User: The target is a t-SNARE coiled-coil homology domain-containing protein from Cyanophyceae.

Target sequence: MTSSAQPNPPDKIDILIDQVGHFTEGSTELKLLVHEQAETAKQQAETAKQQAETAKQQAEAIEKQGDRFDHIDERLDRMANTVEQQSQNIDRIAAAMEASNRSQAEAINRLVNVVDRLLPPQP

Starting binder: GIIKEIKKKLKENVEKISEIIKMLKENLDLLQKLLKKIKELLEYMKKNGDDKNSIERFKKRMEDLEKHIELEKKIIKIFEEAKQADIETIEIL

In silico complex, binder last:
Amino acid sequence: MTSSAQPNPPDKIDILIDQVGHFTEGSTELKLLVHEQAETAKQQAETAKQQAETAKQQAEAIEKQGDRFDHIDERLDRMANTVEQQSQNIDRIAAAMEASNRSQAEAINRLVNVVDRLLPPQP
Amino acid sequence: GIIKEIKKKLKENVEKISEIIKMLKENLDLLQKLLKKIKELLEYMKKNGDDKNSIERFKKRMEDLEKHIELEKKIIKIFEEAKQADIETIEIL
């Protein structure tokens, strides 16, 4: 006859509740910033794609008419700038994530271990 | 020329976005493991007759974690879409 179920100490449960809350709040703030930058990176990619489509259509029209049109160079310059802006944004995101990545993984694993200690031992 | 340089930078951006997605998915896996463990502990607390206020507070934290996980999934989707747009741009050029 074994008794395997006992209430966890209230102070340990309160500590866990606080720890999950602190992790979630801090991690959510970082992820909201990352979400904002992800939207920017997507907008930059879509803009570069539109610029490429427009430049290609103009190049094909010029080829069919046998004329040259220098406005394509201005569009390609704008596209290069957009792609570079995306690259800089991506670098900032990667640096922020790399700086916090190990810390976040360690925090999550610590929380899992705390939860495991509060669960009943397996037979 | 300039097209070749644009393609090179786009390919670099695709690779960097792929690394960001990998890091996000690894973090998502850890978050999902934590959520599973929290759900198990919540059920154990209910069985043991733990204080109802403590159970409700912990359930709120579980729900906050679920919202955080959904935010992570949304971010991954946005980066996958950005990556796809860059790939399509390379194909156009």

All structures and binding changes here are computed predictions, not measurements.

With the binder mutations Leu34 to Glu and Thr89 to Ile, is binding stronger or weaker than at the start?

Expert: Weaker, by prediction, so the start remains the running best. Leu34 on the binder's first helix packs against target Ile108, Leu111 and Val112. Glu loses Val112 and puts a charge on that hydrophobic patch, which probably outweighs Ile89, on the second helix, adding target Ala48 to its Lys49 contact.

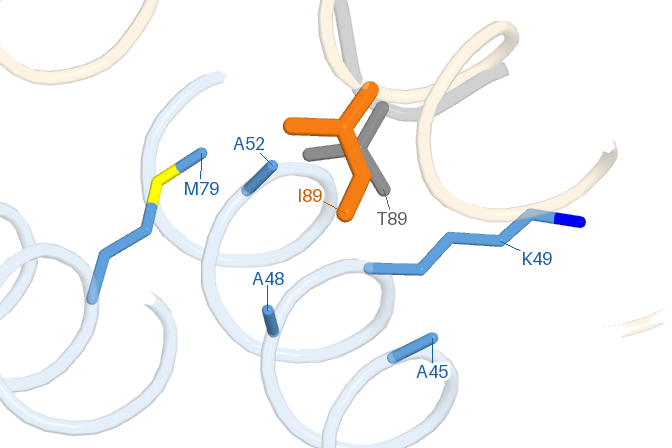
Thr89 to Ile near target Ala48 and Lys49, with the old side chain gray, the new one orange and target residues blue. Dashes in these pictures mark polar contacts in a single prediction; the discussion ignores those that don't recur across predictions.

User: Is binding lost with Met23 to Phe, Leu71 to Met and Asp86 to Arg?

Expert: No, predicted binding is preserved, and the running best stands. Phe23 still meets target Met97. Met71 keeps target His35 but loses Lys31 and Leu32, while Arg86 retains the hydrogen bond to target Gln86 and adds one to the Ala41 backbone. Gains and losses may cancel.

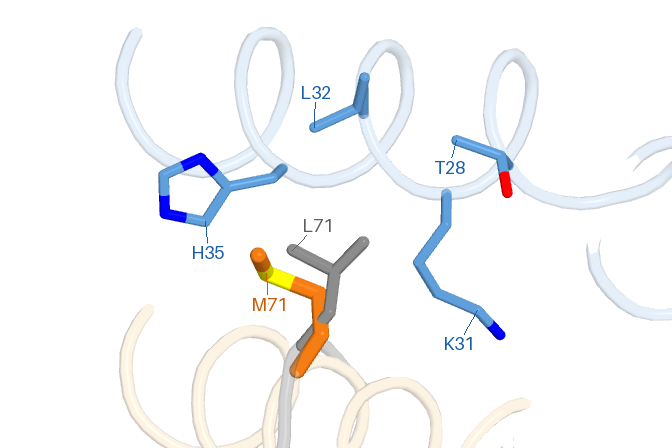
Leu71 to Met beside target Lys31, Leu32 and His35.

User: Does Phe58 to Leu improve or worsen binding?

Expert: It improves predicted binding, and this design becomes the running best. Both side chains rest on target Leu16 and Ile17 from the second helix. The smaller Leu may fit that hydrophobic surface more easily, though no new contact explains the gain.

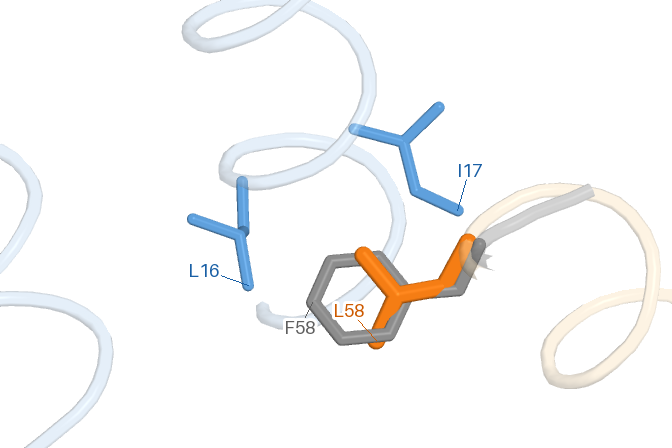
Phe58 to Leu beside target Leu16 and Ile17.

User: If we introduce Lys9 to Arg and Ile78 to Arg, should we expect improvement?

Expert: No, expect no meaningful change, so neither is kept. Arg9 preserves the salt bridge to target Glu84. Arg78 gives up packing on target Lys42 but pairs with Glu39, apparently an even trade.

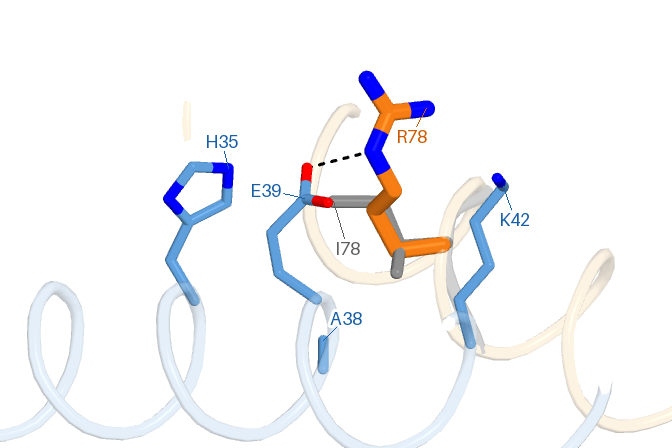
Ile78 to Arg near target Ala38, Glu39 and Lys42.

User: Does Leu34 to Tyr weaken or strengthen the association?

Expert: It greatly weakens the modelled association and is dropped. Tyr keeps target Ile108, Leu111 and Val112 and even reaches Val20, but binder Leu58 loses target Leu16. The bulky ring and polar hydroxyl probably fit poorly here, despite touching more of the target.

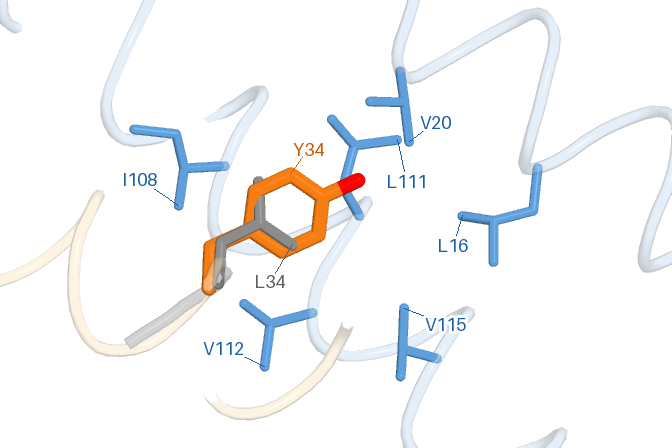
Leu34 to Tyr among target Val20, Ile108, Leu111 and Val112.

User: Is the binder worse than the running best after Ile6 to Phe, Arg61 to Leu and Ile78 to Asp?

Expert: Yes, it is predicted to bind far worse, and none is kept. The binder shifts on the target. Phe6 adds target Val83, but binder Ile2 and Ile3 leave target Leu76. Leu61 cannot make Arg's hydrogen bond to the target Ile17 backbone, and Asp78 leaves target Ala38, Glu39 and Lys42 to pair with Lys31. No single mutation can be blamed.

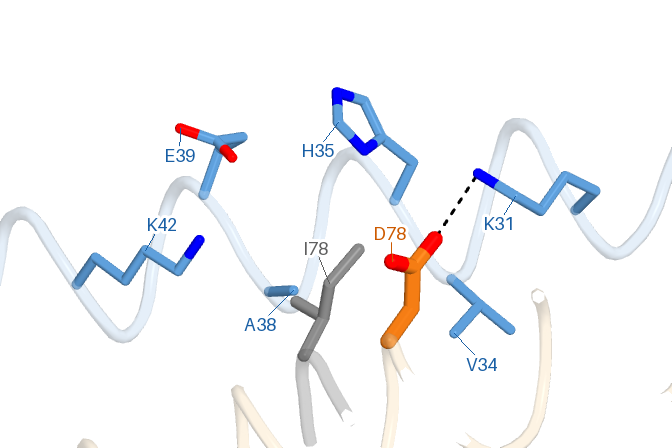
Ile78 to Asp with target Lys31, Ala38, Glu39 and Lys42.

User: With Asn13 to Asp, Leu31 to Tyr and Glu72 to Tyr, is the binder stronger or weaker?

Expert: Weaker in the prediction, so the running best holds. Asp13 lacks Asn's amide donor and loses hydrogen bonds to target Gln86 and the Val83 backbone, keeping the one to Ser87. Tyr72 forfeits a salt bridge to target Lys31. Binder Tyr31 hydrogen-bonds to that lysine, apparently without compensating.

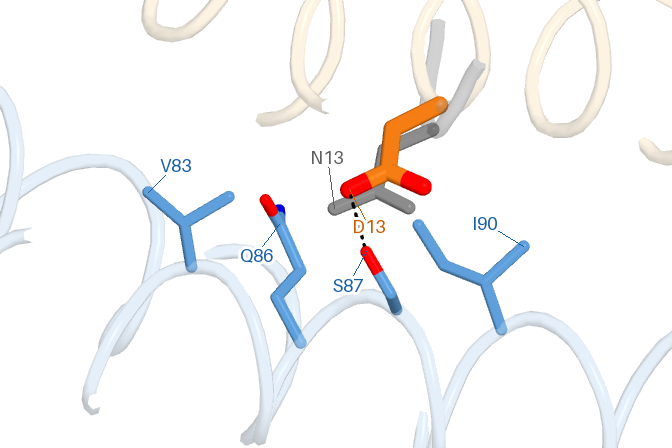
Asn13 to Asp near target Val83, Gln86 and Ser87.

User: Is binding lost with Ile6 to Asn and Arg61 to Ile?

Expert: Yes, predicted binding declines sharply, and both are dropped. Asn6 sets a polar amide against hydrophobic target Met79 and Ala80. Ile61 loses target Gly21 and the hydrogen bond to the Ile17 backbone. Both designs altering these positions fare badly, but neither separates their effects.

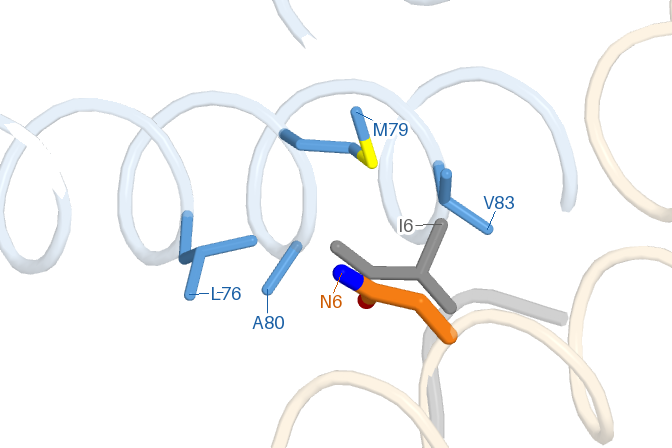
Ile6 to Asn beside target Met79 and Ala80.

User: Do Leu41 to Phe and Asp50 to His improve or worsen binding?

Expert: Neither; the prediction looks neutral, and the running best stays. Phe41 keeps target Val115, Leu118 and Leu119 and adds Ile13 and Leu16, suggesting room for a larger hydrophobic group. His50, in the binder's loop, leaves target Pro7 and only grazes Ile13.

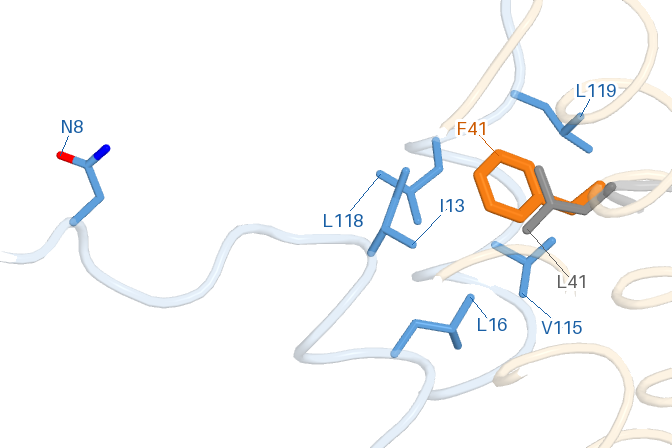
Leu41 to Phe among target Ile13, Leu16, Val115, Leu118 and Leu119.

User: Should we expect improvement from Ile17 to Leu, Asn27 to Ile and Asp64 to Asn?

Expert: Yes, improvement is expected, and all three enter the running best. Asn27 on the first helix only brushes the target, whereas Ile packs against its Asn101, Gln104 and Ala105. Leu17 keeps target Ile90, and position 64 makes no lasting contact either way. Filling space at 27 is a plausible cause, though it is not isolated.

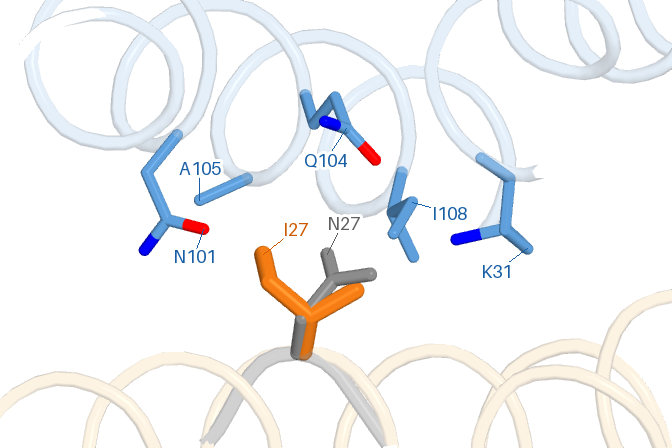
Asn27 to Ile near target Asn101, Gln104 and Ala105.

User: Do Met23 to Val, Ile27 to Ser and Leu34 to Gly weaken or strengthen the association?

Expert: They weaken it greatly in the model and are discarded. Val23 scarcely reaches target Met97, Ser27 trades its packing for a hydrogen bond to target Gln104, and Gly34 nearly vacates the patch around target Ile108. Smaller side chains probably hollow out the interface, and glycine also tends to destabilize helices.

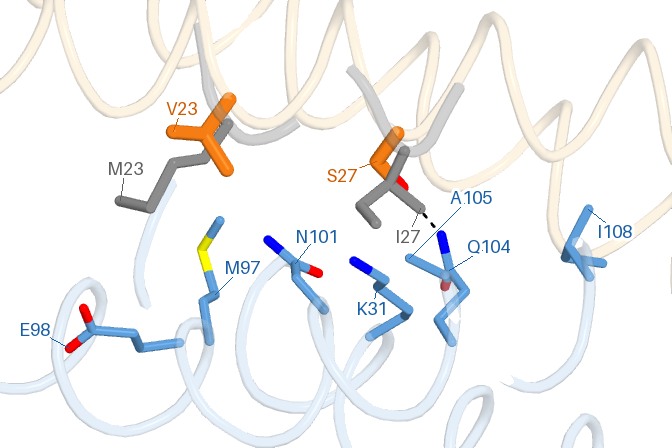
Ile27 to Ser and Met23 to Val near target Met97, Asn101, Gln104 and Ala105.

User: Is the binder worse after Leu58 to Asn and Ile92 to Lys?

Expert: Yes, it is predicted to bind worse, so neither carries forward. Asn58 loses hold of target Leu16 and Ile17. Near the binder's end, Lys92 abandons target Ala52, Glu53 and Lys56 and merely skims Ala48 and Lys49. Either loss of hydrophobic packing could be responsible.

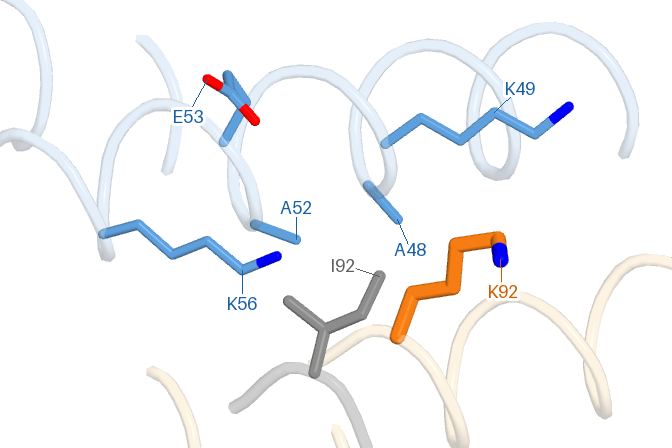
Ile92 to Lys near target Lys49, Ala52, Glu53 and Lys56.

User: Is the Leu41 to Gln variant stronger or weaker than the running best?

Expert: Weaker, as modelled, so Leu stays. Gln still touches target Leu118 and Leu119 but loses Val115. Since the design with Phe here holds level, this site seems to care more about hydrophobicity than exact shape.

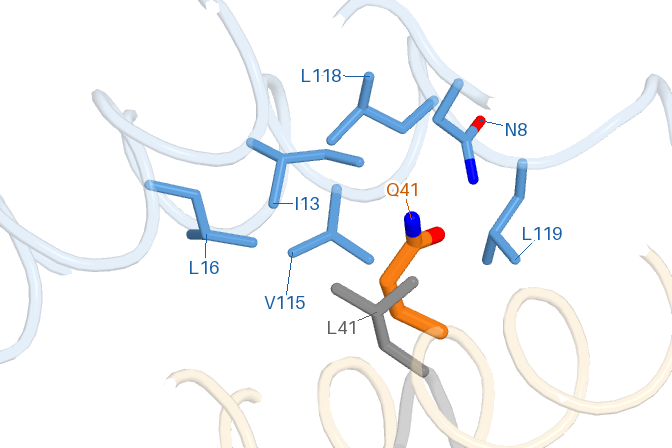
Leu41 to Gln beside target Val115, Leu118 and Leu119.

User: Is binding lost with Leu31 to Glu and Arg61 to Glu?

Expert: No, predicted binding is gained, and both join the running best. Binder Glu31 keeps Leu's contacts with target Phe23 and Ile108. Glu61 retains only target Gly21, losing Val20 and Ile17 with its backbone hydrogen bond, while binder Leu24 now reaches target Lys31. These contacts do not readily explain the gain, but they suggest Arg61's hydrogen bond is dispensable.

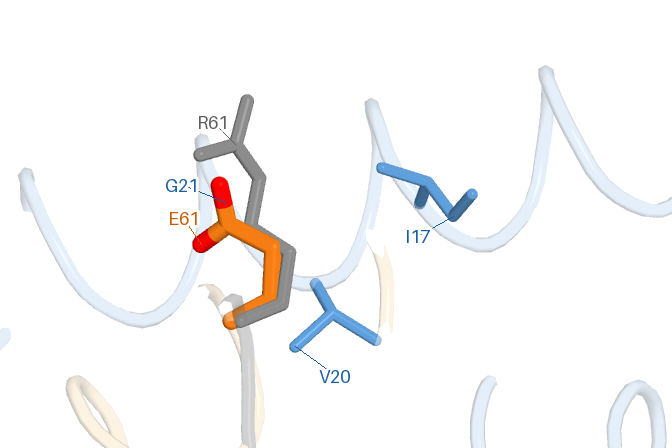
Arg61 to Glu near target Ile17, Val20 and Gly21.

User: Do Glu40 to Arg, Asp50 to Glu and Arg57 to Tyr improve or worsen binding?

Expert: They worsen predicted binding substantially, and none is kept. Arg40 still meets target Leu119, and Glu50 hardly reaches target Ile13. Tyr57 stays on target Ile17 but loses Arg's salt bridges to Asp14 and Asp18. That is the most visible change, though it need not be the cause.

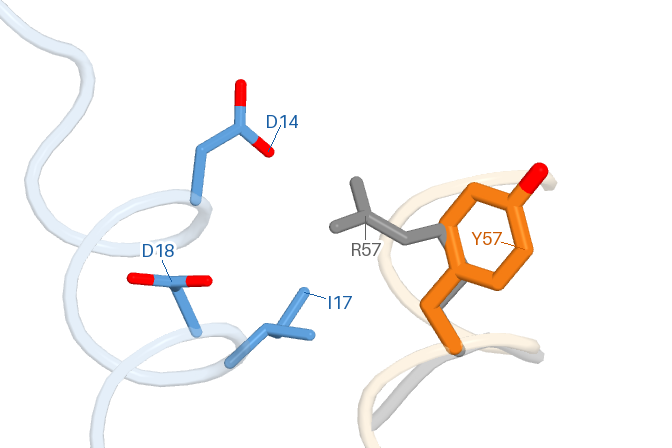
Arg57 to Tyr near target Asp14, Ile17 and Asp18.

User: If we introduce Leu24 to His, should we expect improvement?

Expert: No, expect a steep decline, so Leu stays. Leu24 on the first helix spans target Lys31 and Met97, while His keeps only Met97. Binder Glu31 also leaves target Phe23 and Ile108 and pairs with Lys31. The polar ring seems to upset packing beyond its own site.

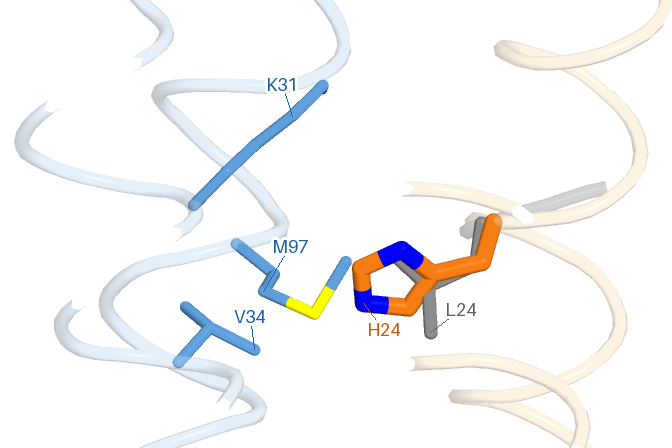
Leu24 to His near target Lys31 and Met97.

User: Does Phe79 to Asp weaken or strengthen the association?

Expert: It weakens the computed association and is dropped. From the second helix, Phe79 packs against target Val34, Ala38 and Ile93, whereas Asp only grazes Ala38. The short, charged side chain probably leaves this hydrophobic site unfilled.

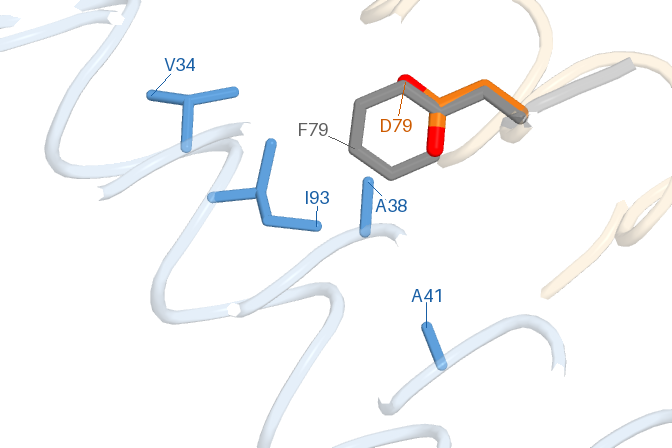
Phe79 to Asp near target Val34, Ala38 and Ile93.

User: Is the binder worse after Lys16 to Tyr, Glu40 to Leu and Arg57 to Ser?

Expert: No, it is predicted to bind about the same, and the running best stands. Tyr16, Leu40 and Ser57 still touch target Ile90, Leu119 and Ile17, respectively. Lys16's salt bridge to target Asp91 disappears, as do Arg57's to Asp14 and Asp18. These bridges look dispensable, so their loss alone is unlikely to explain the Tyr57 design's decline.

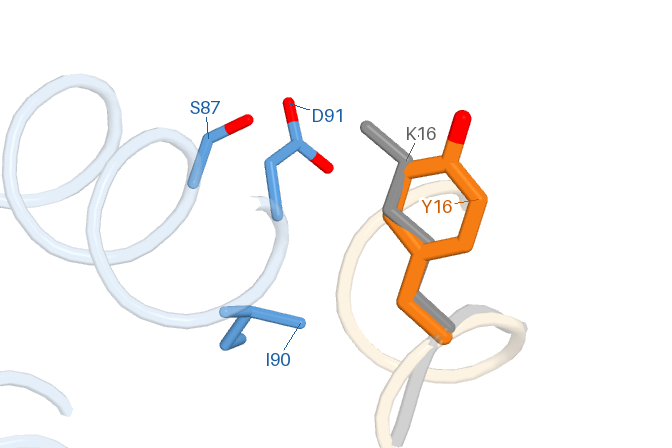
Lys16 to Tyr near target Ser87, Ile90 and Asp91.

User: Which design is best overall?

Expert: The one combining Ile17 to Leu, Asn27 to Ile, Leu31 to Glu, Phe58 to Leu, Arg61 to Glu and Asp64 to Asn. It is predicted to bind far better than the start, with a confidently modelled interface.

Final binder: GIIKEIKKKLKENVEKLSEIIKMLKEILDLEQKLLKKIKELLEYMKKNGDDKNSIERLKKEMENLEKHIELEKKIIKIFEEAKQADIETIEIL

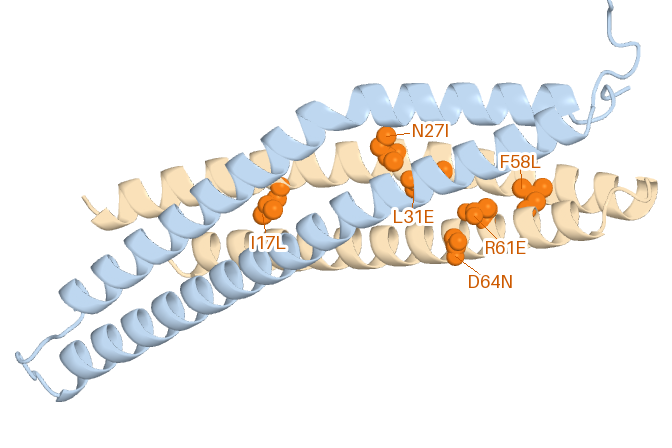
The whole final complex, with the target pale blue, the binder pale orange and side chains differing from the start as orange spheres.

User: What does this target want from a binder?

Expert: The predictions favor well-fitted hydrophobic side chains along both binder helices. Single mutations support Leu24 against target Lys31 and Met97, Leu34 against Ile108, Leu111 and Val112, Leu41 against Val115, Leu118 and Leu119, Leu58 against Ile17, and Phe79 against Val34, Ala38 and Ile93. Position 41 also seems to accept Phe.

Combined mutations give less certain support to binder Ile6, Ile27 and Ile92 for packing, Asn13 for hydrogen bonds around target Gln86, and Glu72 for pairing with target Lys31. Binder Glu31 and Glu61 are favored together for unclear reasons, while salt bridges from positions 16 and 57 appear optional.

The predictions argue against polar replacements at binder positions 24, 41 and 79, and against Tyr at 34, where shrinking or charging the side chain also looks risky.